# Nanobody replacements against a DUF3052 domain-containing protein

The target was a DUF3052 domain-containing protein from a Candidatus Saccharibacteria bacterium.

Target sequence: MARYSDKSLVNKLGLKTDMTSMFLHAPDEYYEALGIPVQLSDVKQYEFMHAFFTDKSRMAKEAPILVRNLADKGMLWISWPKKSAQKIVPSDITEQDLRDIFLPLGVVDIKVCAVTDVWSGLKFTWRKK

Starting nanobody, numbered sequentially: QVQLVESGGGSVQAGGSLRLSCAASGSISSFGALGWFRQAPGKEREGVAALNQENGKAYYANSVKGRFTVSLDNAKNTVYLQMNSLKPEDTALYYCAASDLYSDPRNPFGLFDYWGQGTQVTVSA

In silico complex, binder last:
């Protein structure tokens, strides 16, 4: 049983309170589960990024922006709707689409997990030289 | 290559008003977000106002809420910052900025990639 108020999600994602973090297109229940504060002034590169997509074309357009703002040892989580949730959150994205879009940008996928009952997540980091 | 050029800065007494303008060389309708940032001497640059172009929502720093208004004129390809009830603490170099991404409520000032050179605003007591 997944619990959004449970610290197990924070541990799965590797999110720590002292990280510079960026969130994009996240559902409200994700923010409520993690207790993420509003960040009003942040122009640094990000140690933790998590973006949610339902549209493949939009993901392809935005991916380079996310990657170039990822810190050297940063974690980039990309989420898309589970196949089981298609009636709730329709999407044209597959897991392979994430790899097709993000791997050419110089990152590699290292972990997959369920983020919520609706959303899967795939973790990317910089490819080693 | 997009260029952003600010204007309208200057010196004003506390309680006064100024309107900053930002002209873009390319179409501002192509950006996901437009914003204003400021940097006072010896301080980090901070977000002041951001406008999400997908839904038209504006986000403001707590220190300027109710006093500053960001707005857009697509016909003039210009974004504005109306600054009312100015305080000496508002003294700073003000930058226009743009992002290809839409602003997010938790990070309204993140991921801005395009920047102007800045216009000085000085508020005297």
């Amino acid at each position: 049983m997944a619990r959004y108020s449970d610290k197990s999600l924070v541990n799965k994602l590797g999110l720590k309170t002292d990280m510079t973090s960026m969130f994009l297109h996240a559902p409200d229940e994700y923010y409520e589960a993690l207790g993420i504060p509003v960040q009003l002034s942040d122009v640094k590169q990000y140690e933790f990024m998590h973006a949610f997509f339902t549209d493949k074309s939009r993901m392809a357009k935005e991916a380079p922006i996310l990657v170039r703002n990822l810190a050297d040892k940063g974690m980039l989580w990309i989420s898309w709707p589970k196949k089981s949730a298609q009636k709730i959150v329709p999407s044209d994205i597959t897991e392979q689409d994430l790899r097709d879009i993000f791997l050419p940008l110089g990152v590699v996928d290292i972990k997959v997990c369920a983020v919520t009952d609706v959303w899967s997540g795939l973790k990317f980091t910089w490819r080693k030289k | 290559q997009v260029q952003l050029v600010e204007s309208g800065g200057g010196s004003v007494q506390a309680g006064g008003s100024l309107r900053l303008s930002c002209a873009a060389s390319g179409s501002i309708s192509s950006f996901g977000a437009l914003g204003w940032f400021r940097q006072a001497p010896g301080k980090e640059r901070e977000g002041v106002a951001a406008l999400n172009q997908e839904n038209g929502k504006a986000y403001y720093a707590n220190s300027v809420k109710g006093r500053f208004t960001v707005s857009l004129d697509n016909a003039k390809n210009t974004v504005y910052l109306q600054m009312n009830s100015l305080k000496p603490e508002d003294t700073a170099l003000y930058y226009c900025a743009a992002s290809d991404l839409y602003s997010d409520p938790r990070n309204p000032f993140g991921l801005f990639d395009y920047w102007g050179q800045g216009t000085q605003v000085t508020v005297s007591a």

All structures and binding outcomes here were computed predictions, not measurements.

## Step 1: L101→I/G110→R

In the binder's CDR3, L101 rested against target L24, E62 and I65, while G110 grazed M22 and Y46. With these replacements, the predicted interface became weaker. No reliable pose emerged, but isoleucine's branching near the backbone or arginine's bulk may have disturbed the fit.

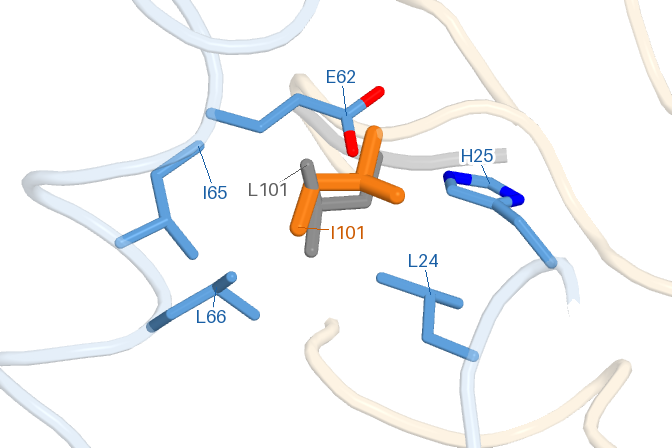
L101→I near target L24, E62 and I65, with the old side chain gray, the new one orange and target residues blue. The close-ups each come from a single predicted structure, whose polar contacts are dashed; the text follows the consensus of the predictions, so the two can differ.

## Step 2: E54→Q/G110→R

Binder E54, in CDR2, formed a salt bridge with target R58, and G110 lay beside M22 and Y46. The computed verdict was strongly detrimental. The model could not place this variant confidently. Glutamine lacks the charge for that bridge, though arginine could again have been responsible.

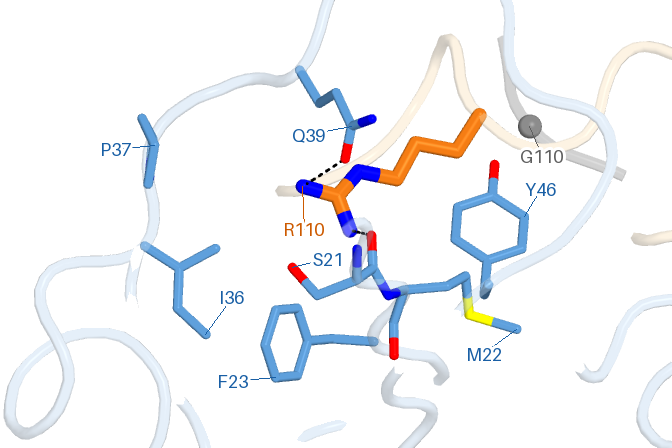
G110→R near target M22, Q39 and Y46.

## Step 3: L101→F/N107→F

Binder L101 touched target L24, E62 and I65. N107, also in CDR3, hydrogen-bonded to the target's strand backbone at S21 and F23 and leaned on M22. This variant was predicted to bind much worse, and its pose was uncertain. Phenylalanine cannot make asparagine's side-chain hydrogen bonds, and either ring might have been too large.

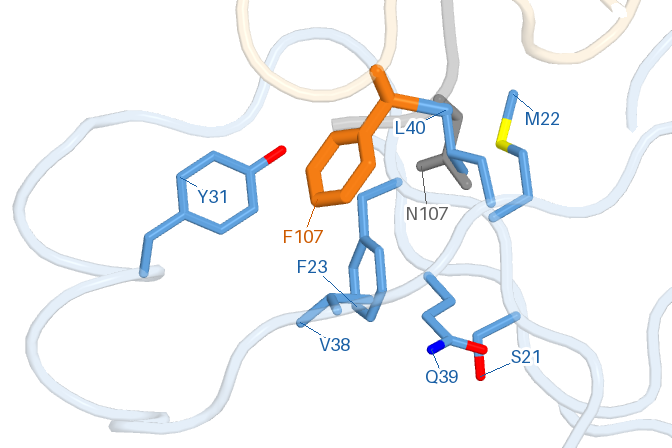
N107→F near target S21, M22 and F23.

## Step 4: Y102→L/D113→M

In CDR3, Y102 lay against target R58, and D113 made a salt bridge with R68. The modelled interface became neither stronger nor weaker, so the starting design remained the current lead. L102 only brushed target L24 and R58, while M113 settled against I65. The R68 bridge seemed dispensable, perhaps offset by the new nonpolar contact.

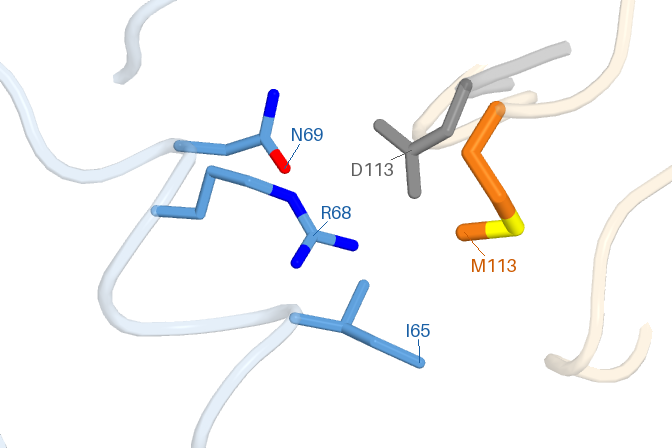
D113→M near target I65, R68 and N69.

## Step 5: D104→Y/P108→Y

Binder D104, in CDR3, touched target L24 and hydrogen-bonded to Y31 and the H25 backbone. P108 skimmed target V38, Q39 and L40. The pair was predicted to be detrimental. There was no dependable pose to inspect, but two large rings could have crowded the loop, and losing proline may have loosened it.

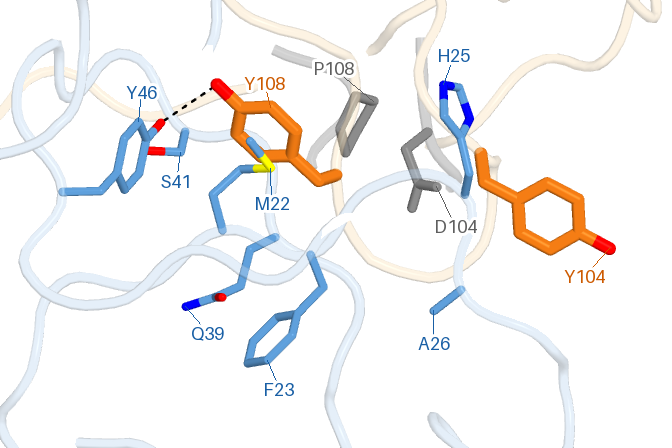
D104→Y/P108→Y near target F23, H25 and Q39.

## Step 6: D100→W/L111→V

CDR3's D100 contacted target I65, and L111 nestled among M22, Y46 and N69. Here the model expected much worse binding and settled on no clear pose. Valine may have been too short to fill leucine's place, or tryptophan too bulky beside the target's helix.

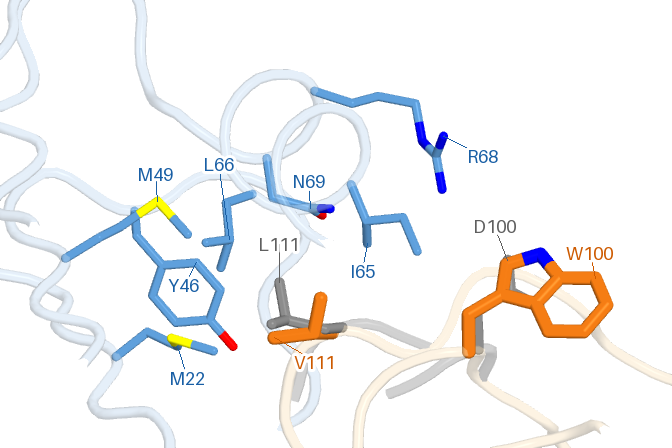
D100→W/L111→V near target M22, Y46, I65 and N69.

## Step 7: D104→S/D113→Q

Binder D104 contacted target L24, H25 and Y31, while D113 paired with R68. Under these replacements, the predicted interface became much stronger, and the variant became the current lead.

S104 hydrogen-bonded to target Y31 and the F23 backbone. Q113 traded the salt bridge for contact with target I65, which binder D100 stopped touching. A small, neutral hydroxyl probably suited the strand edge better than a carboxylate, which is costly to strip of water. Still, neither replacement was tested alone.

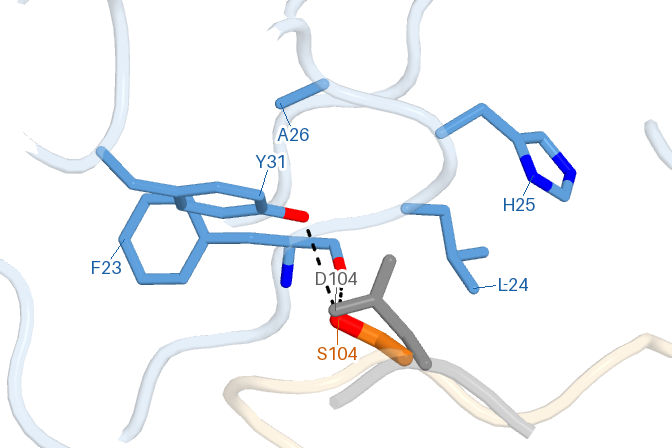
D104→S near target F23, H25 and Y31.

## Step 8: R106→K/N107→P

CDR3's R106 lay along target Y31, I36 and V38 and hydrogen-bonded to the I36 and Q39 backbones. N107 held the backbone of target S21 and F23. The computed effect was severely detrimental, with no trustworthy pose. Lysine keeps the charge but lacks arginine's flat, hydrogen-bonding tip, and proline donates no hydrogen bonds, so either could have undone this grip.

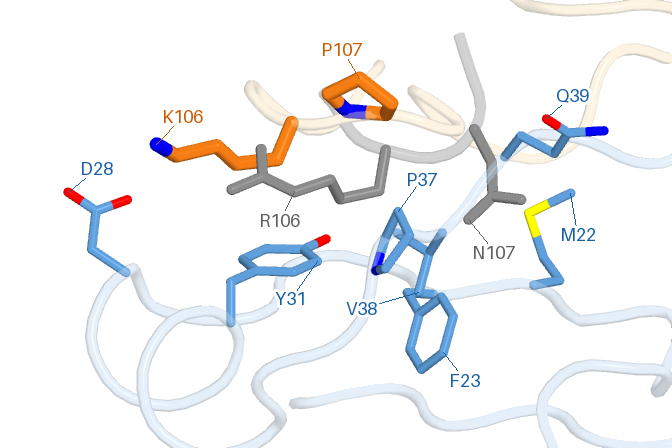
R106→K/N107→P near target F23, Y31, V38 and Q39.

## Step 9: Y102→F/G110→P

Binder Y102 rested on target R58, and G110 lightly touched M22 and Y46. This variant was expected to bind worse.

F102 kept the R58 contact, and P110 grazed target M22 and L24. Binder D100, R106 and W115 gained contacts with target I65, E32 and D42, respectively. However, S104 lost its bond to target F23, and R106 let go of I36. Proline may have bent the loop away from those backbone partners.

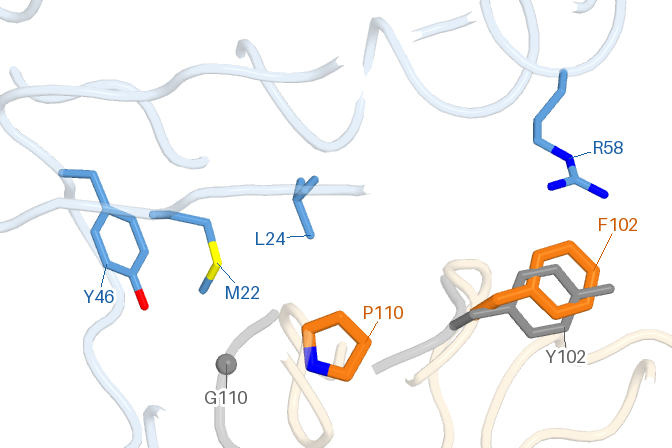
Y102→F/G110→P near target M22, L24, Y46 and R58.

## Step 10: Y102→L/P105→D

In CDR3, Y102 sat against target R58 and P105 against Y31. The modelled interface grew stronger, making this the current lead. L102 now touched target H25, while D105 only skimmed V38. These contacts did not readily explain the gain, and Y102→L had already appeared in the neutral pair of step 4.

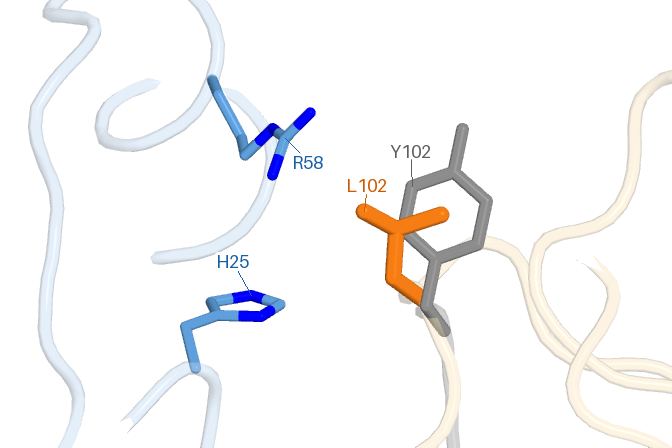
Y102→L near target H25 and R58.

## Step 11: R106→F/F109→S

Binder R106 spanned target Y31 and I36 through Q39, with hydrogen bonds to the backbone, while CDR3's F109 covered L40. The predicted verdict was heavily detrimental, and no convincing pose was found. Phenylalanine could not supply arginine's side-chain hydrogen bonding, and serine probably left the hydrophobic L40 uncovered.

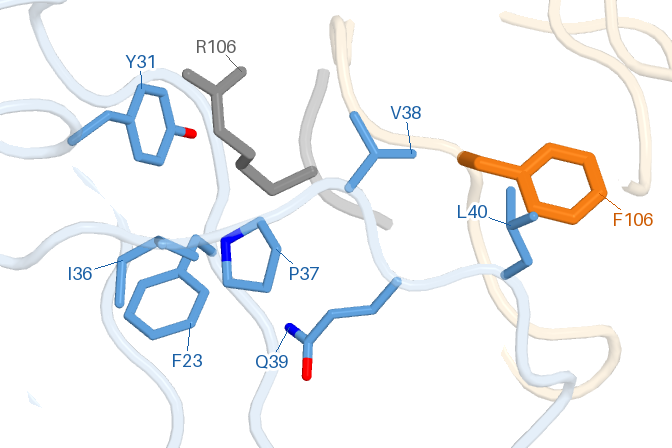
R106→F near target Y31, I36, V38 and Q39, with the variant laid onto the earlier design's pose.

## Step 12: Q53→T/L102→P

Binder Q53, in CDR2, had no lasting target contact, and L102 touched target H25. This variant was predicted to bind better and took over as the current lead. T53 also made no lasting contact, while P102 reached both H25 and R58. Proline may have steadied CDR3 in a useful shape, although an indirect contribution from threonine remained possible.

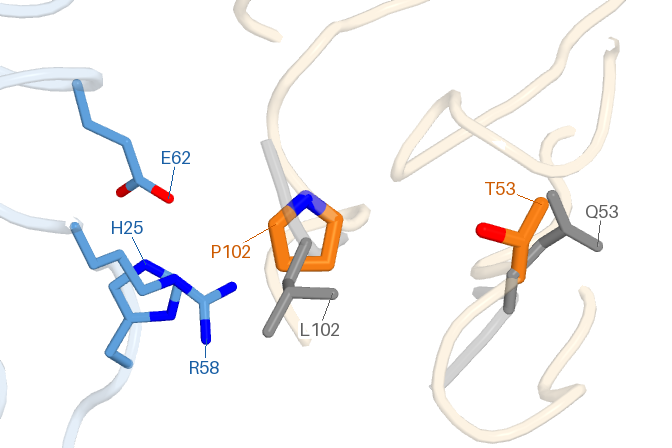
Q53→T/L102→P near target H25, R58 and E62.

## Step 13: G32→D/S104→D

Binder G32, in CDR1, had no consistent target partner, and S104 hydrogen-bonded to the target's F23 backbone. The computed interface became much weaker.

D32 landed near target E62, bringing two negative charges together. D104 lost the hydrogen bond and only grazed F23, H25 and Y31. Binder L111 gained contact with target Y46, but R106 slipped off P37. Both the repulsion and the missing bond plausibly hurt.

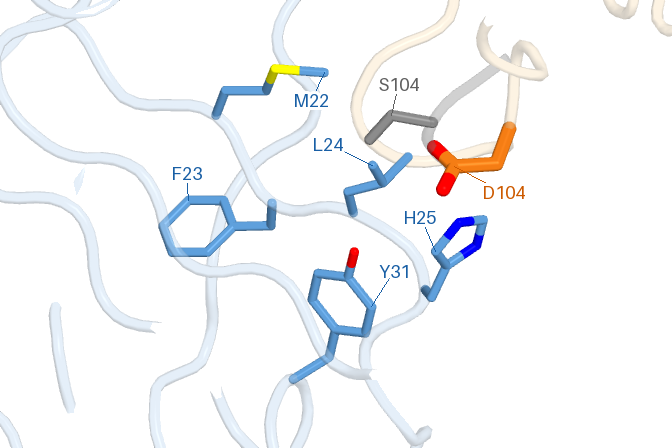
S104→D near target F23, H25 and Y31.

## Step 14: S104→D/G110→I

Binder S104 bonded to the backbone of target F23, and G110 sat just within reach of M22 and Y46. The model judged this pair strongly detrimental.

I110 pressed against target M22, and binder P108 gained L40, but D104 merely brushed Y31. R106 lost contact with target I36, and framework residues F37 and R45 drew away from target D42 and K44. The added packing apparently could not offset the lost bond and a shifted fit.

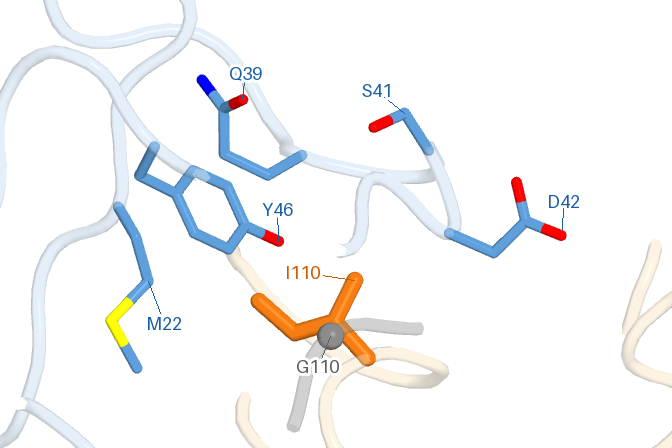
G110→I near target M22, Q39 and Y46.

## Step 15: G32→D/P102→L

Binder G32 stayed mostly clear of the target, while P102 touched target H25 and R58. Predicted binding was much worse.

D32 just reached R58, and L102 kept only H25. Binder E54 lost its salt bridge with R58. Binder L101 gave up target L24, which L111 picked up, and binder Y59 met target V38. Either the added acid or the loss of proline's rigidity could have driven this rearrangement.

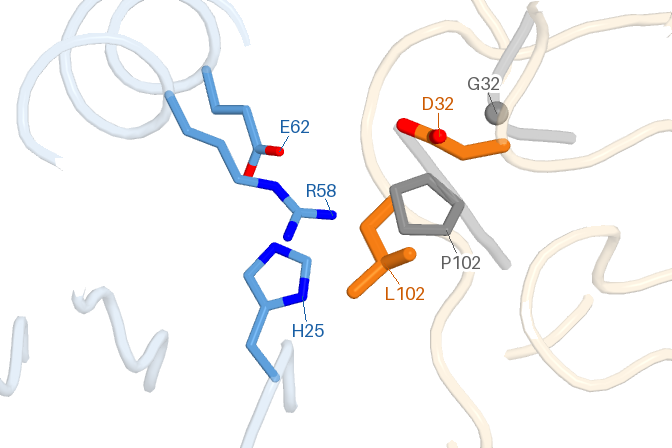
G32→D/P102→L near target H25, R58 and E62.

## Step 16: P102→L/S104→D

Binder P102 lay between target H25 and R58, and S104 held the F23 backbone. The modelled interface again became much weaker.

L102 kept only R58, and D104 skimmed target L24, H25 and Y31 without the F23 bond. Binder R106 lost its bond to target I36 and its contact with P37, and binder F37 left target D42. Every return to D104 had lost the F23 bond and fared badly, which pointed toward serine, though a second replacement was always present.

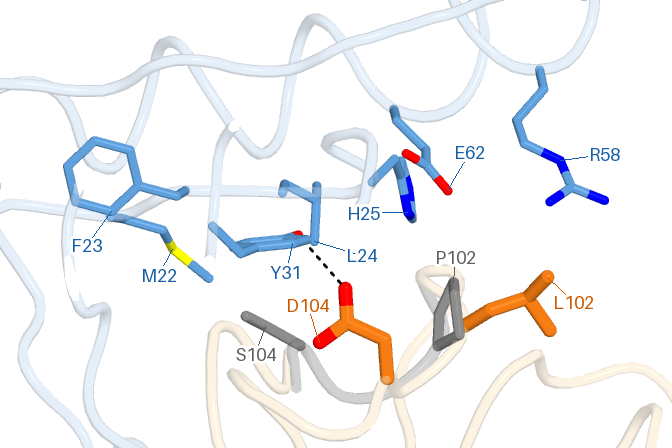
P102→L/S104→D near target F23, H25, Y31 and R58.

## The final design

The best design came from step 12 and carried Q53→T/Y102→P/D104→S/P105→D/D113→Q. It had a confidently modelled interface and was predicted to bind much better than the starting nanobody.

Final sequence: QVQLVESGGGSVQAGGSLRLSCAASGSISSFGALGWFRQAPGKEREGVAALNTENGKAYYANSVKGRFTVSLDNAKNTVYLQMNSLKPEDTALYYCAASDLPSSDRNPFGLFQYWGQGTQVTVSA

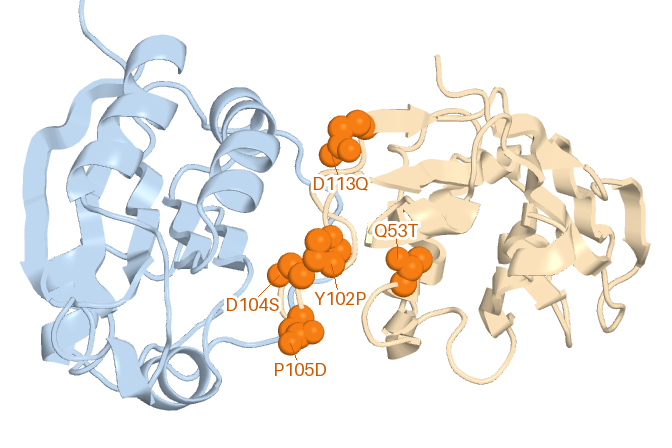
The whole final complex, with the target pale blue, the binder pale orange and side chains that differ from the start as orange spheres.

## What this target wants from a binder

The predictions favored a CDR3 that hydrogen-bonded to the target's exposed backbone. That meant a small, neutral serine at binder position 104 for target F23, asparagine at 107 for S21 and F23, and arginine at 106 along the I36 to Q39 loop.

Around those bonds, they favored hydrophobic cover: binder L101 on target L24 and I65, F109 on L40, and L111 on M22. Proline suited position 102 beside target H25 and R58, and glutamine suited 113 beside I65. The best design also kept salt bridges from binder E54 to target R58 and from framework R45 to target D42, whereas the bridge to R68 was expendable.

The predictions disfavored aspartate at binder positions 32 and 104, large rings at 100, 101, 104 and 106 to 108, and each replacement tried for G110, where glycine's size or flexibility probably mattered. Because replacements always came in pairs, these preferences remained inferences about the individual positions.